# A minibinder against a Bacillota DNA repair methyltransferase

The target is a methylated-DNA--[protein]-cysteine S-methyltransferase from Bacillota, an enzyme that repairs alkylated DNA by transferring the alkyl group to its own cysteine.

Target sequence: MATRHFTVVDTPVGPVRITWTPRGVCGLERLDGESPSICTRPGRRAPSSPGPDADGAEAPRRDDTRRAEFQALLDAWFAGADVEVPVDLEAAGLSPFARAVLDQVRRIPRGQVRTYAAIARALGRPGAARAVGNAVAANPVALLIPCHRVVRADGRLGQYSGGGPAIKERLLRLEGAWPPRPSPGAPGRDGAA

The binder has 63 residues and starts as: PEYTYDDEDKIYRKMLKKYKKKYPGYSDEDFDMELAYYAYQNPGFAEKVLSYDDDDDDYYFFQ

This is the structural model for those sequences.
């Protein structure tokens, strides 16, 4: 029923394709080479239901009537503004846990990172960092759900389905989140730098 | 050995235990930022953290 539309806008990390339905943005992916992410469920299979986004779904149609709108939205997002745009995750078939993980990811402020274990603990599931990693990898709407801000507790960046660790690092550096900085209000610090 | 997500949970738990012992009034946000900063500044710390007992008070983290 919902015909998918797409447009392409420019960002500091290259051109991105935005895909939407009448319910909202359902895909956001970088266009450097073969981009893996569109409005699909890449890491999840619903065992009892065929995913219309897996097969059978029409290819999105190019529709530039909203290009200026999405260009302004991503410009504002990269500038650090809080943007609110409807997101349509219904076709992604996310479990309640995966949805809760992505909700936590949306709360990570620009300029900060969180670890997979921190997200697991925030959800009352300490020890579930692997499940958090799987949920983060299933994110269909890169940037707007900022999964690039989730890193490993050992100091490494970890995987990034939106173009690999190099793109993840570039995004974090643009946001001022990499290299990480100490918390200025943390106990034991004598003052802000 | 190769790090896993199980190692991720262990590293986080051990570092939080040390941090909350030293700074009992901590906030989660401060700890998460301080851990990311410490990990970046101290390559190889994870191997040390995974190899030491939780009650090794001689090993100092978080400056």
């Amino acid at each position: 029923m919902a015909t998918r539309h797409f447009t392409v806008v420019d960002t500091p990390v290259g051109p991105v394709r935005i895909t939407w339905t009448p319910r909202g943005v359902c895909g956001l992916e970088r266009l450097d080479g073969e981009s893996p992410s569109i409005c699909t469920r890449p890491g999840r299979r619903a065992p009892s239901s065929p995913g219309p986004d897996a097969d059978g779904a029409e290819a999105p149609r190019r529709d530039d009537t909203r290009r200026a709108e999405f260009q302004a939205l991503l410009d504002a997002w990269f500038a650090g503004a809080d943007v609110e745009v409807p997101v349509d995750l219904e076709a992604a078939g996310l479990s309640p846990f995966a949805r809760a993980v992505l909700d936590q990811v949306r709360r990570i402020p620009r300029g900060q990172v969180r670890t997979y274990a921190a997200i697991a603990r925030a959800l009352g599931r300490p020890g579930a960092a692997r499940a958090v990693g799987n949920a983060v990898a299933a994110n269909p709407v890169a940037l707007l759900i900022p999964c690039h801000r989730v890193v490993r507790a050992d100091g490494r960046l970890g995987q990034y389905s939106g173009g690999g660790p190099a793109i993840k690092e570039r995004l974090l550096r643009l946001e001022g989140a990499w290299p990480p900085r100490p918390s200025p209000g943390a106990p034991g610090r004598d003052g802000a730098a | 050995p190769e790090y896993t997500y199980d190692d991720e949970d262990k590293i986080y738990r051990k570092m939080l235990k040390k941090y909350k012992k030293k700074y009992p009034g901590y906030s989660d946000e401060d700890f998460d930022m301080e851990l990311a900063y410490y990990a970046y500044q101290n390559p190889g710390f994870a191997e040390k953290v995974l190899s030491y007992d939780d009650d090794d008070d001689d090993y100092y983290f978080f400056q």

The site takes in two helical stretches of the target, around Tyr116 and Arg130, the loop from Val151 to Gly155, and a proline-rich tail beginning near Trp178. All structures and outcomes here are computational predictions, untested by experiment. Each step mutates the current lead, the best design so far.

## Helix 1 and the loop after it

Step 1 is E8V, and predicted affinity falls sharply. The binder's Glu8, in helix 1, hydrogen-bonds to the backbone of target Tyr116, Ala117 and Ala153. Valine has no side-chain oxygen to accept those bonds, which probably explains why the variant cannot be placed reliably.

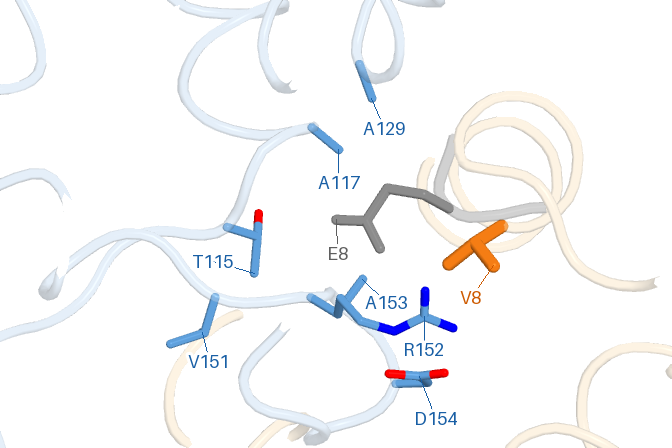
E8V near target Ala117 and Ala153, with the old side chain gray, the new one orange and target residues blue. Only one of the repeated predictions is pictured each time, with dashes for its possible hydrogen bonds; a bond that most other predictions lack is treated as absent in the text.

In step 2, Y23L, predicted binding is much weaker. The binder's loop residue Tyr23 rests against target Pro187 and Gly188, and with leucine no dependable binding mode emerges. A flat ring may suit this surface better than a branched chain.

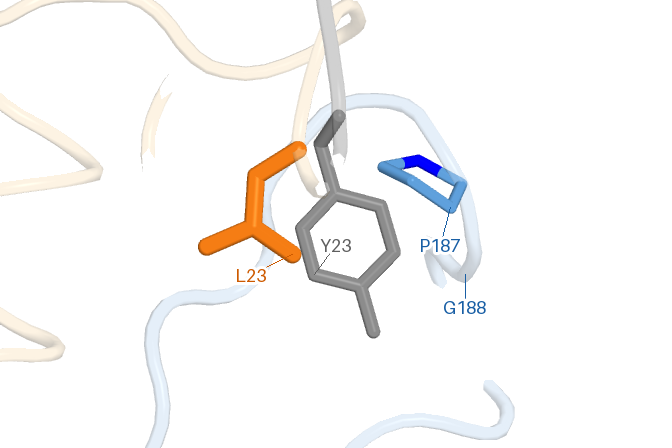
Y23L beside target Pro187 and Gly188.

## Helices 2 and 3 and their neighbours

Step 3, Y12L/D32V/A36R/Y40M, is predicted to diminish binding greatly, and leaves the pose uncertain. It replaces the tyrosines lying against target Ala117 and Ala118 and against Trp178 to Pro180, removes a salt bridge to target Arg114, and puts a bulky cation where alanine meets Pro180. Any of these could be responsible.

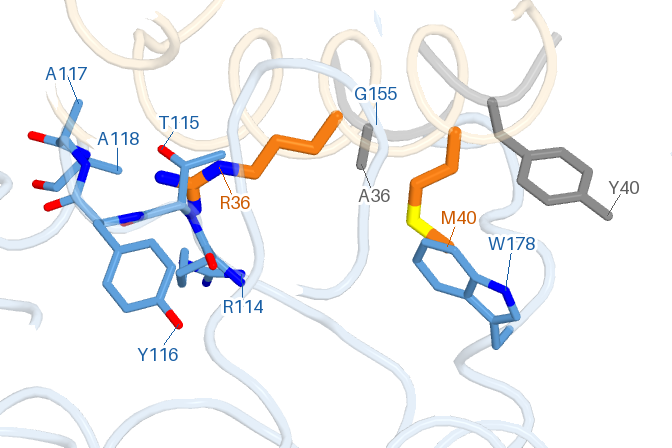
Y40M and A36R laid onto the earlier design's pose, near target Arg114, Gly155 and Trp178.

With K22Y/Y23F/M33N/L35F, step 4, the modelled interaction gets weaker. Phe35 settles against target Thr115 and Ala153, but Phe23 keeps only Pro187, and Asn33 merely grazes Gln112 and Ser183, where methionine made firm contact. Position 22 stays clear of the target. No mutation can be singled out.

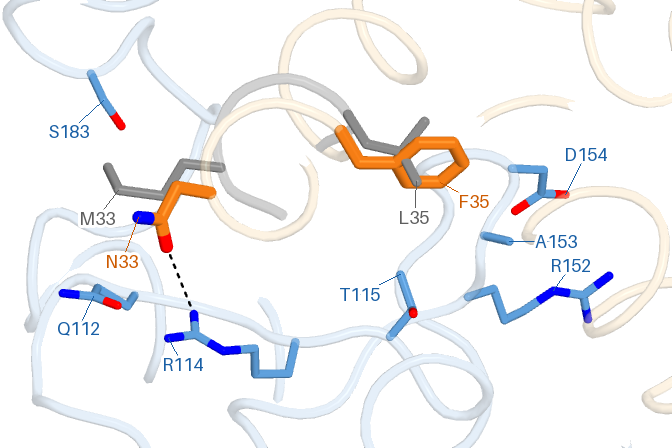
M33N and L35F among target Gln112, Thr115, Ala153 and Ser183.

Step 5 is A46R, and predicted affinity falls steeply. Ala46, in helix 3, touches target Asp154. Arginine adds a salt bridge to it but also comes close to target Arg152, so repulsion or crowding may outweigh the new pairing.

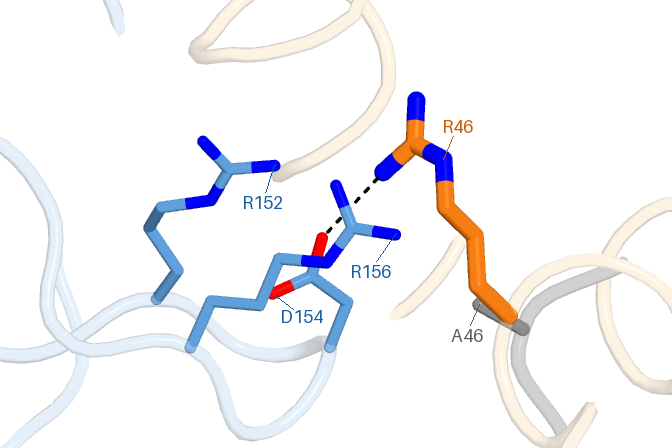
A46R with target Arg152, Asp154 and Arg156.

## Around target Arg130, Pro182 and Tyr116

Step 6, D6E, is predicted to boost binding and gives a new lead. Either acid at this helix 1 position pairs with target Arg130, but now the binder's backbone at Pro1 and Thr4 also hydrogen-bonds to target Arg156 and Arg152, respectively. The longer side chain perhaps lets the N-terminus settle while preserving the salt bridge.

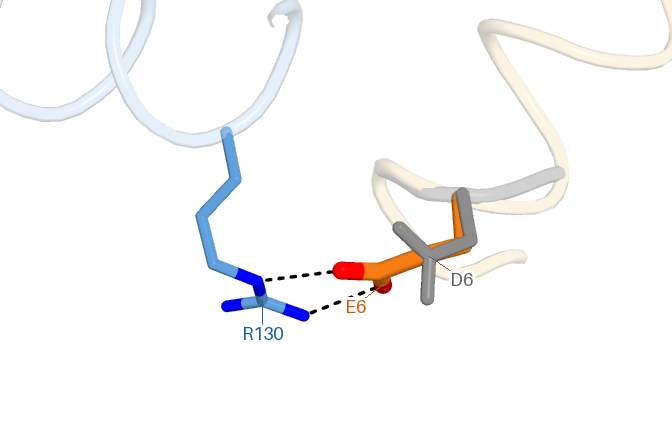
D6E opposite target Arg130.

After Y37I, step 7, predicted binding is far weaker. Isoleucine in helix 2 keeps tyrosine's contacts with target Arg181 and Pro182 and adds Pro180, yet the new N-terminal bonds disappear, as does binder Tyr23's contact with Pro187. The local contacts do not explain the loss.

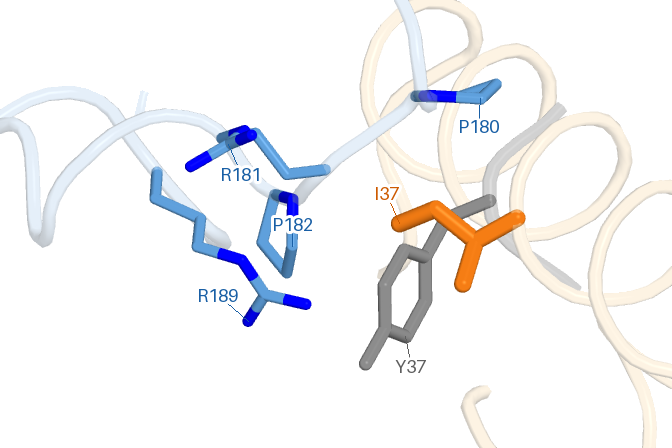
Y37I against target Pro180, Arg181 and Pro182.

Step 8 is E8D, and predicted affinity rises, so it joins D6E in the lead. Aspartate bonds to the backbone of target Tyr116, Ala117 and Ala153, whereas glutamate in the preceding lead misses Ala117. Binder Tyr3 gains a bond to the Ala153 backbone, though the N-terminal backbone bonds go. Alongside E8V, this suggests that the pocket favors a carboxylate, preferably a short one.

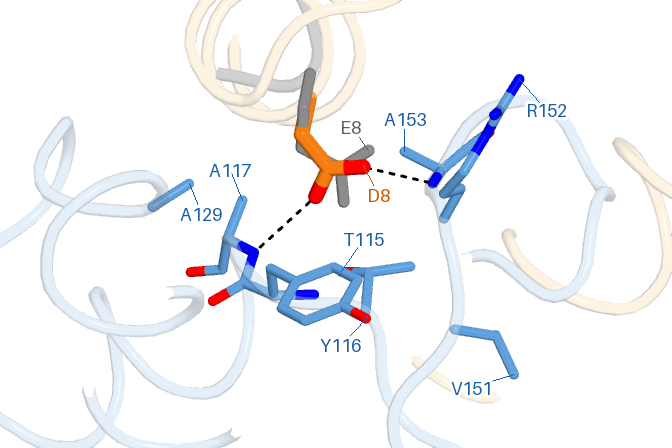
E8D surrounded by target Tyr116, Ala117 and Ala153.

## Along the proline-rich tail

The modelled interaction gets weaker with E34A in step 9. Glu34, in helix 2, bonds to the backbone of target Ser183 and forms a salt bridge with Arg189. Alanine can do neither and only brushes Ala186 and Pro187, probably loosening the hold on the tail.

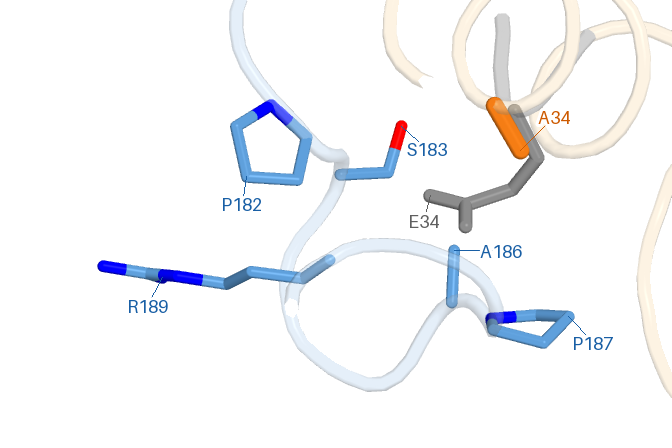
E34A near target Ser183, Ala186 and Arg189.

Step 10 combines Y23F/D28E/M33R/A36P. Predicted binding is stronger, and all four are carried forward. Phe23 retains target Pro187 and Gly188, while Glu28 keeps the salt bridge to Arg121 and adds close contact. Arg33 hydrogen-bonds to target Ser183 despite the like charge of nearby Arg114. Pro36 extends alanine's contact with Pro180 to Val113 and Val151, plausibly filling a hydrophobic patch. The credit cannot be divided among them.

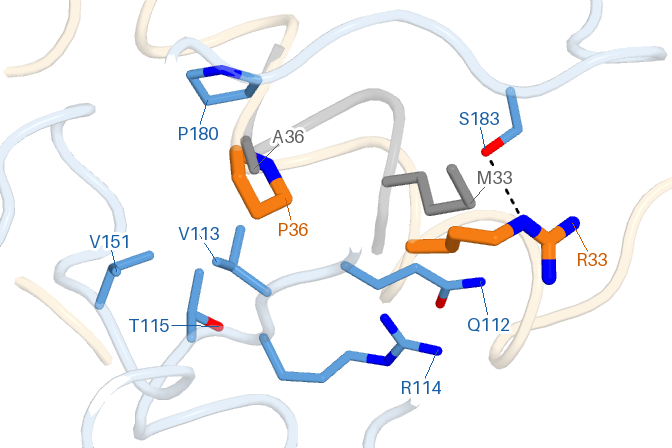
M33R and A36P with target Val113, Arg114, Val151, Pro180 and Ser183.

Step 11, Y26K, leaves predicted affinity about the same, and the lead stands. The binder's loop tyrosine touches target Pro187, while lysine finds no lasting partner. Binder Tyr19 and Phe23 also let go of Pro187, so contact with that proline seems dispensable here.

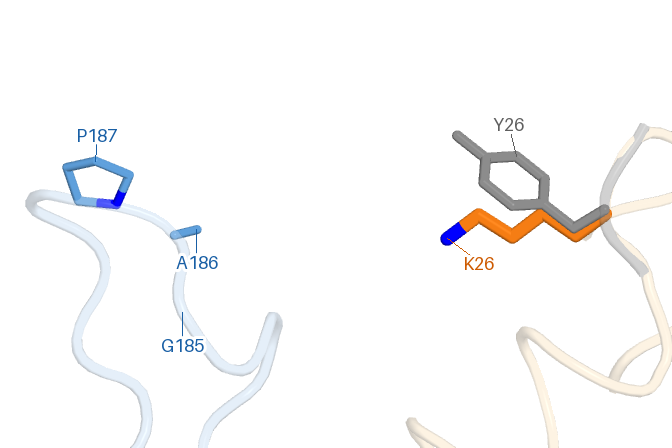
Y26K beside target Gly185, Ala186 and Pro187.

For I11V/F23Y/Y26K/E34A, step 12, predicted affinity falls. Val11 keeps target Ala153 but loses Asp154, Tyr23 and Lys26 largely leave the tail, and Ala34 gives up the bonds to Ser183. E34A is a reasonable suspect given step 9, but is not isolated here.

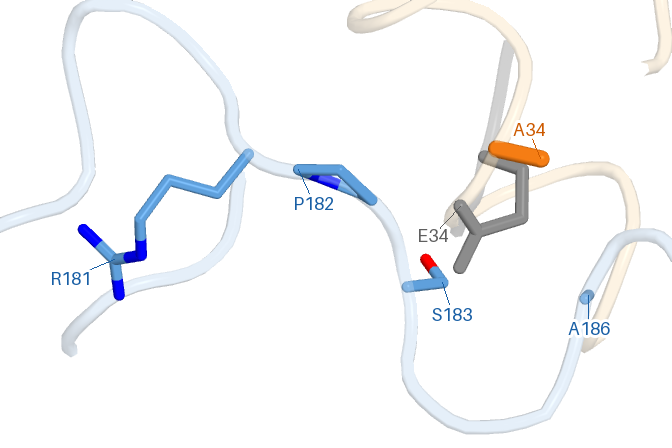
E34A near target Pro182, Ser183 and Ala186.

## From target Thr115 out to the flanks

Step 13, Y12E/E28Y/L35T/Y38I, is predicted to diminish binding severely. Glu12 trades tyrosine's contact with target Ala118 for a hydrogen bond to Thr115 and a salt bridge to Arg121, the partner that Tyr28 abandons. Thr35 scarcely reaches Thr115, and Ile38 makes no stable contact. Binder Asp8 loses its bond to Tyr116, hinting at a shift in how helix 1 sits.

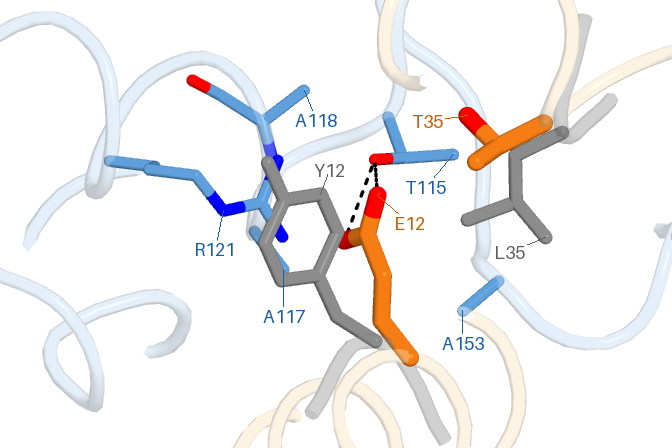
Y12E and L35T facing target Thr115, Ala118 and Arg121.

In step 14, Y3A/E6W/F23W/R33D, the modelled interaction gets much weaker, with no trustworthy pose. The mutations remove the ring against target Arg152 and the acid paired with Arg130, enlarge the ring at Pro187, and reverse the charge beside Arg114. That reversal looks attractive electrostatically, but its own effect is unknown.

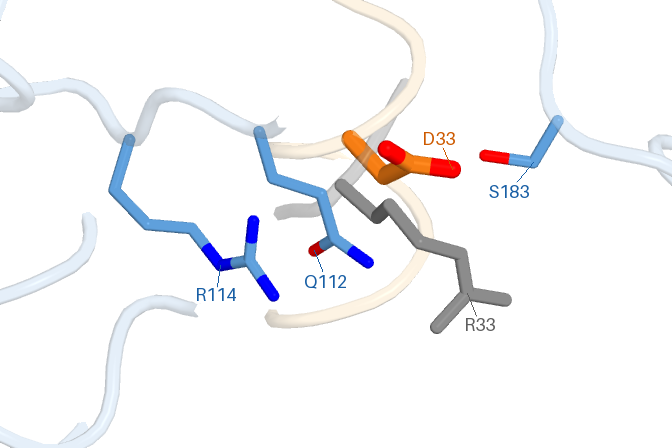
R33D laid onto the earlier design's pose, with target Gln112, Arg114 and Ser183.

Step 15 is Y40N; predicted binding is essentially unchanged, and the lead keeps tyrosine. Asparagine gives up target Trp178 and Pro179, stays against Pro180 and bonds to the Gly155 backbone. The polar bond may compensate for the lost surface.

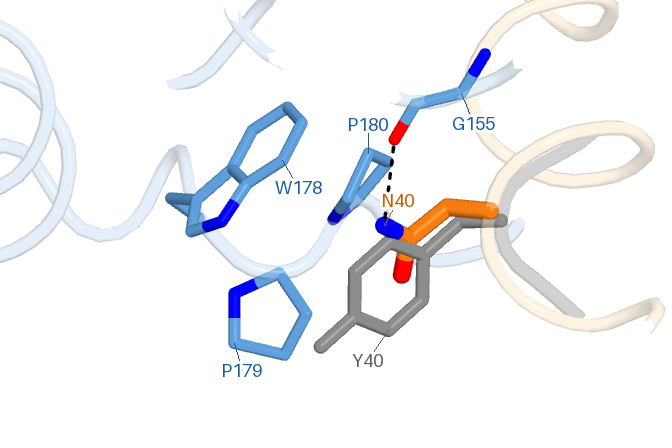
Y40N among target Gly155, Trp178 and Pro180.

With L35V in step 16, predicted affinity falls a long way. Both side chains touch target Thr115, but binder Asp8, Arg33 and Phe45 lose contacts with target Tyr116, Gln112 and Asp154, respectively. Valine is shorter and less favorable in a helix, so it may unsettle helix 2; threonine in step 13 shares both traits.

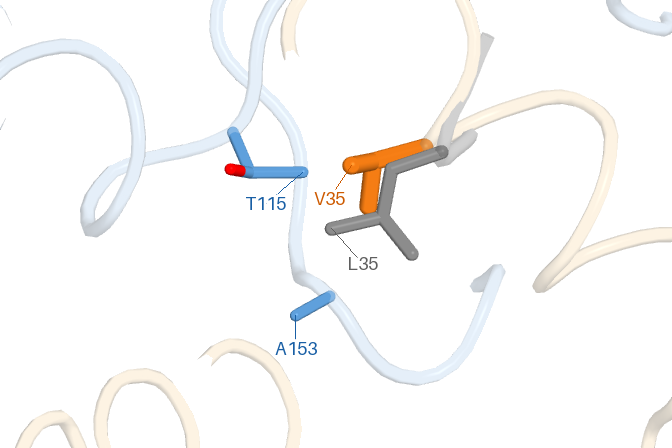
L35V next to target Thr115 and Ala153.

Step 17 is Y5G/Y12N/L16E/Y37F. Predicted binding is far weaker, and the binder's placement becomes uncertain. Two helix 1 rings that lie against the target helices are gone, and position 37 loses its hydroxyl, while Leu16 has no regular target contact to give up. The individual effects cannot be separated.

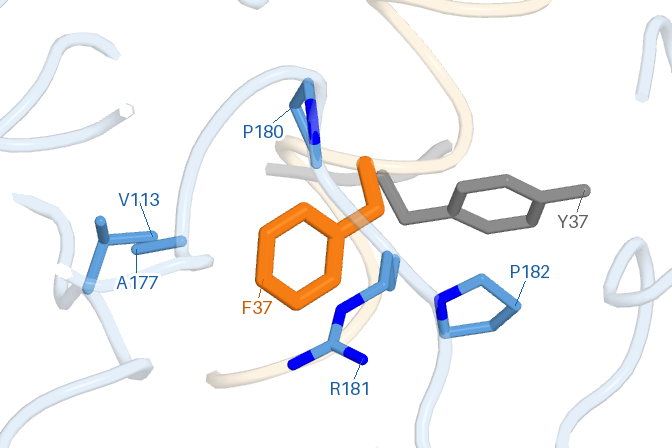
Y37F near target Pro180, Arg181 and Pro182.

Step 18, Y5E, is predicted to diminish binding. The binder's Tyr5 spans target Tyr116, Ala129, Arg130 and Gly133. Glutamate retains only Ala129 and Arg130, without forming a salt bridge, and binder Asp8 loses its hold on Tyr116. Broad coverage seems more valuable here than charge.

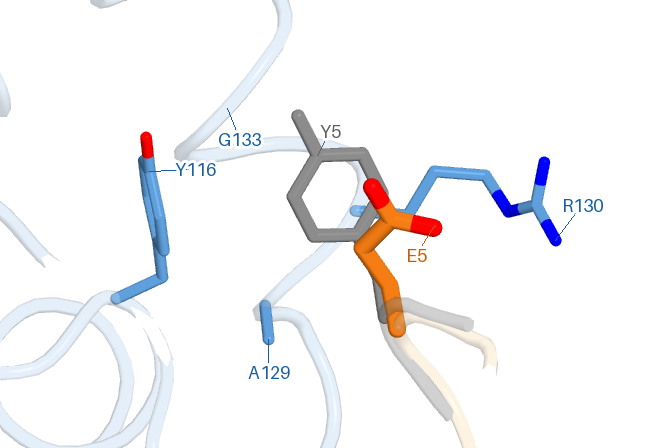
Y5E with target Tyr116, Ala129, Arg130 and Gly133.

## What this target wants

The best design is the lead from step 10, carrying D6E/E8D/Y23F/D28E/M33R/A36P: PEYTYEDDDKIYRKMLKKYKKKFPGYSEEDFDRELPYYAYQNPGFAEKVLSYDDDDDDYYFFQ

Its predicted binding is much stronger than that of the start, and its interface is modelled with confidence.

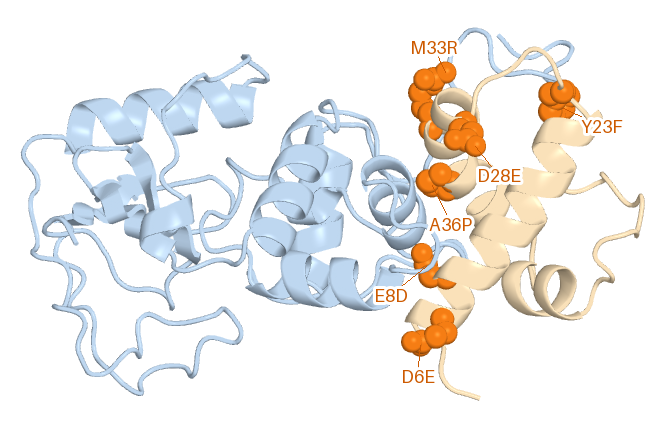
The final complex, with the target pale blue, the binder pale orange and side chains that differ from the start as orange spheres.

In binder helix 1, the predictions favor aspartate at position 8 for the backbone of target Tyr116, Ala117 and Ala153, glutamate at 6 for Arg130, and tyrosine at 5 across the neighbouring surface. In helix 2, they favor leucine at 35 against target Thr115, glutamate at 34 for Ser183, and tyrosine at 37 along the tail. A ring such as tyrosine or phenylalanine suits position 23. Glu28, Arg33 and Pro36 are supported only as a group with Phe23, while positions 26 and 40 each tolerate a polar replacement.

The predictions argue against valine at 8 or 35, isoleucine at 37, leucine at 23, alanine at 34 and glutamate at 5. They also disfavor arginine at 46, where reaching target Asp154 brings it close to Arg152.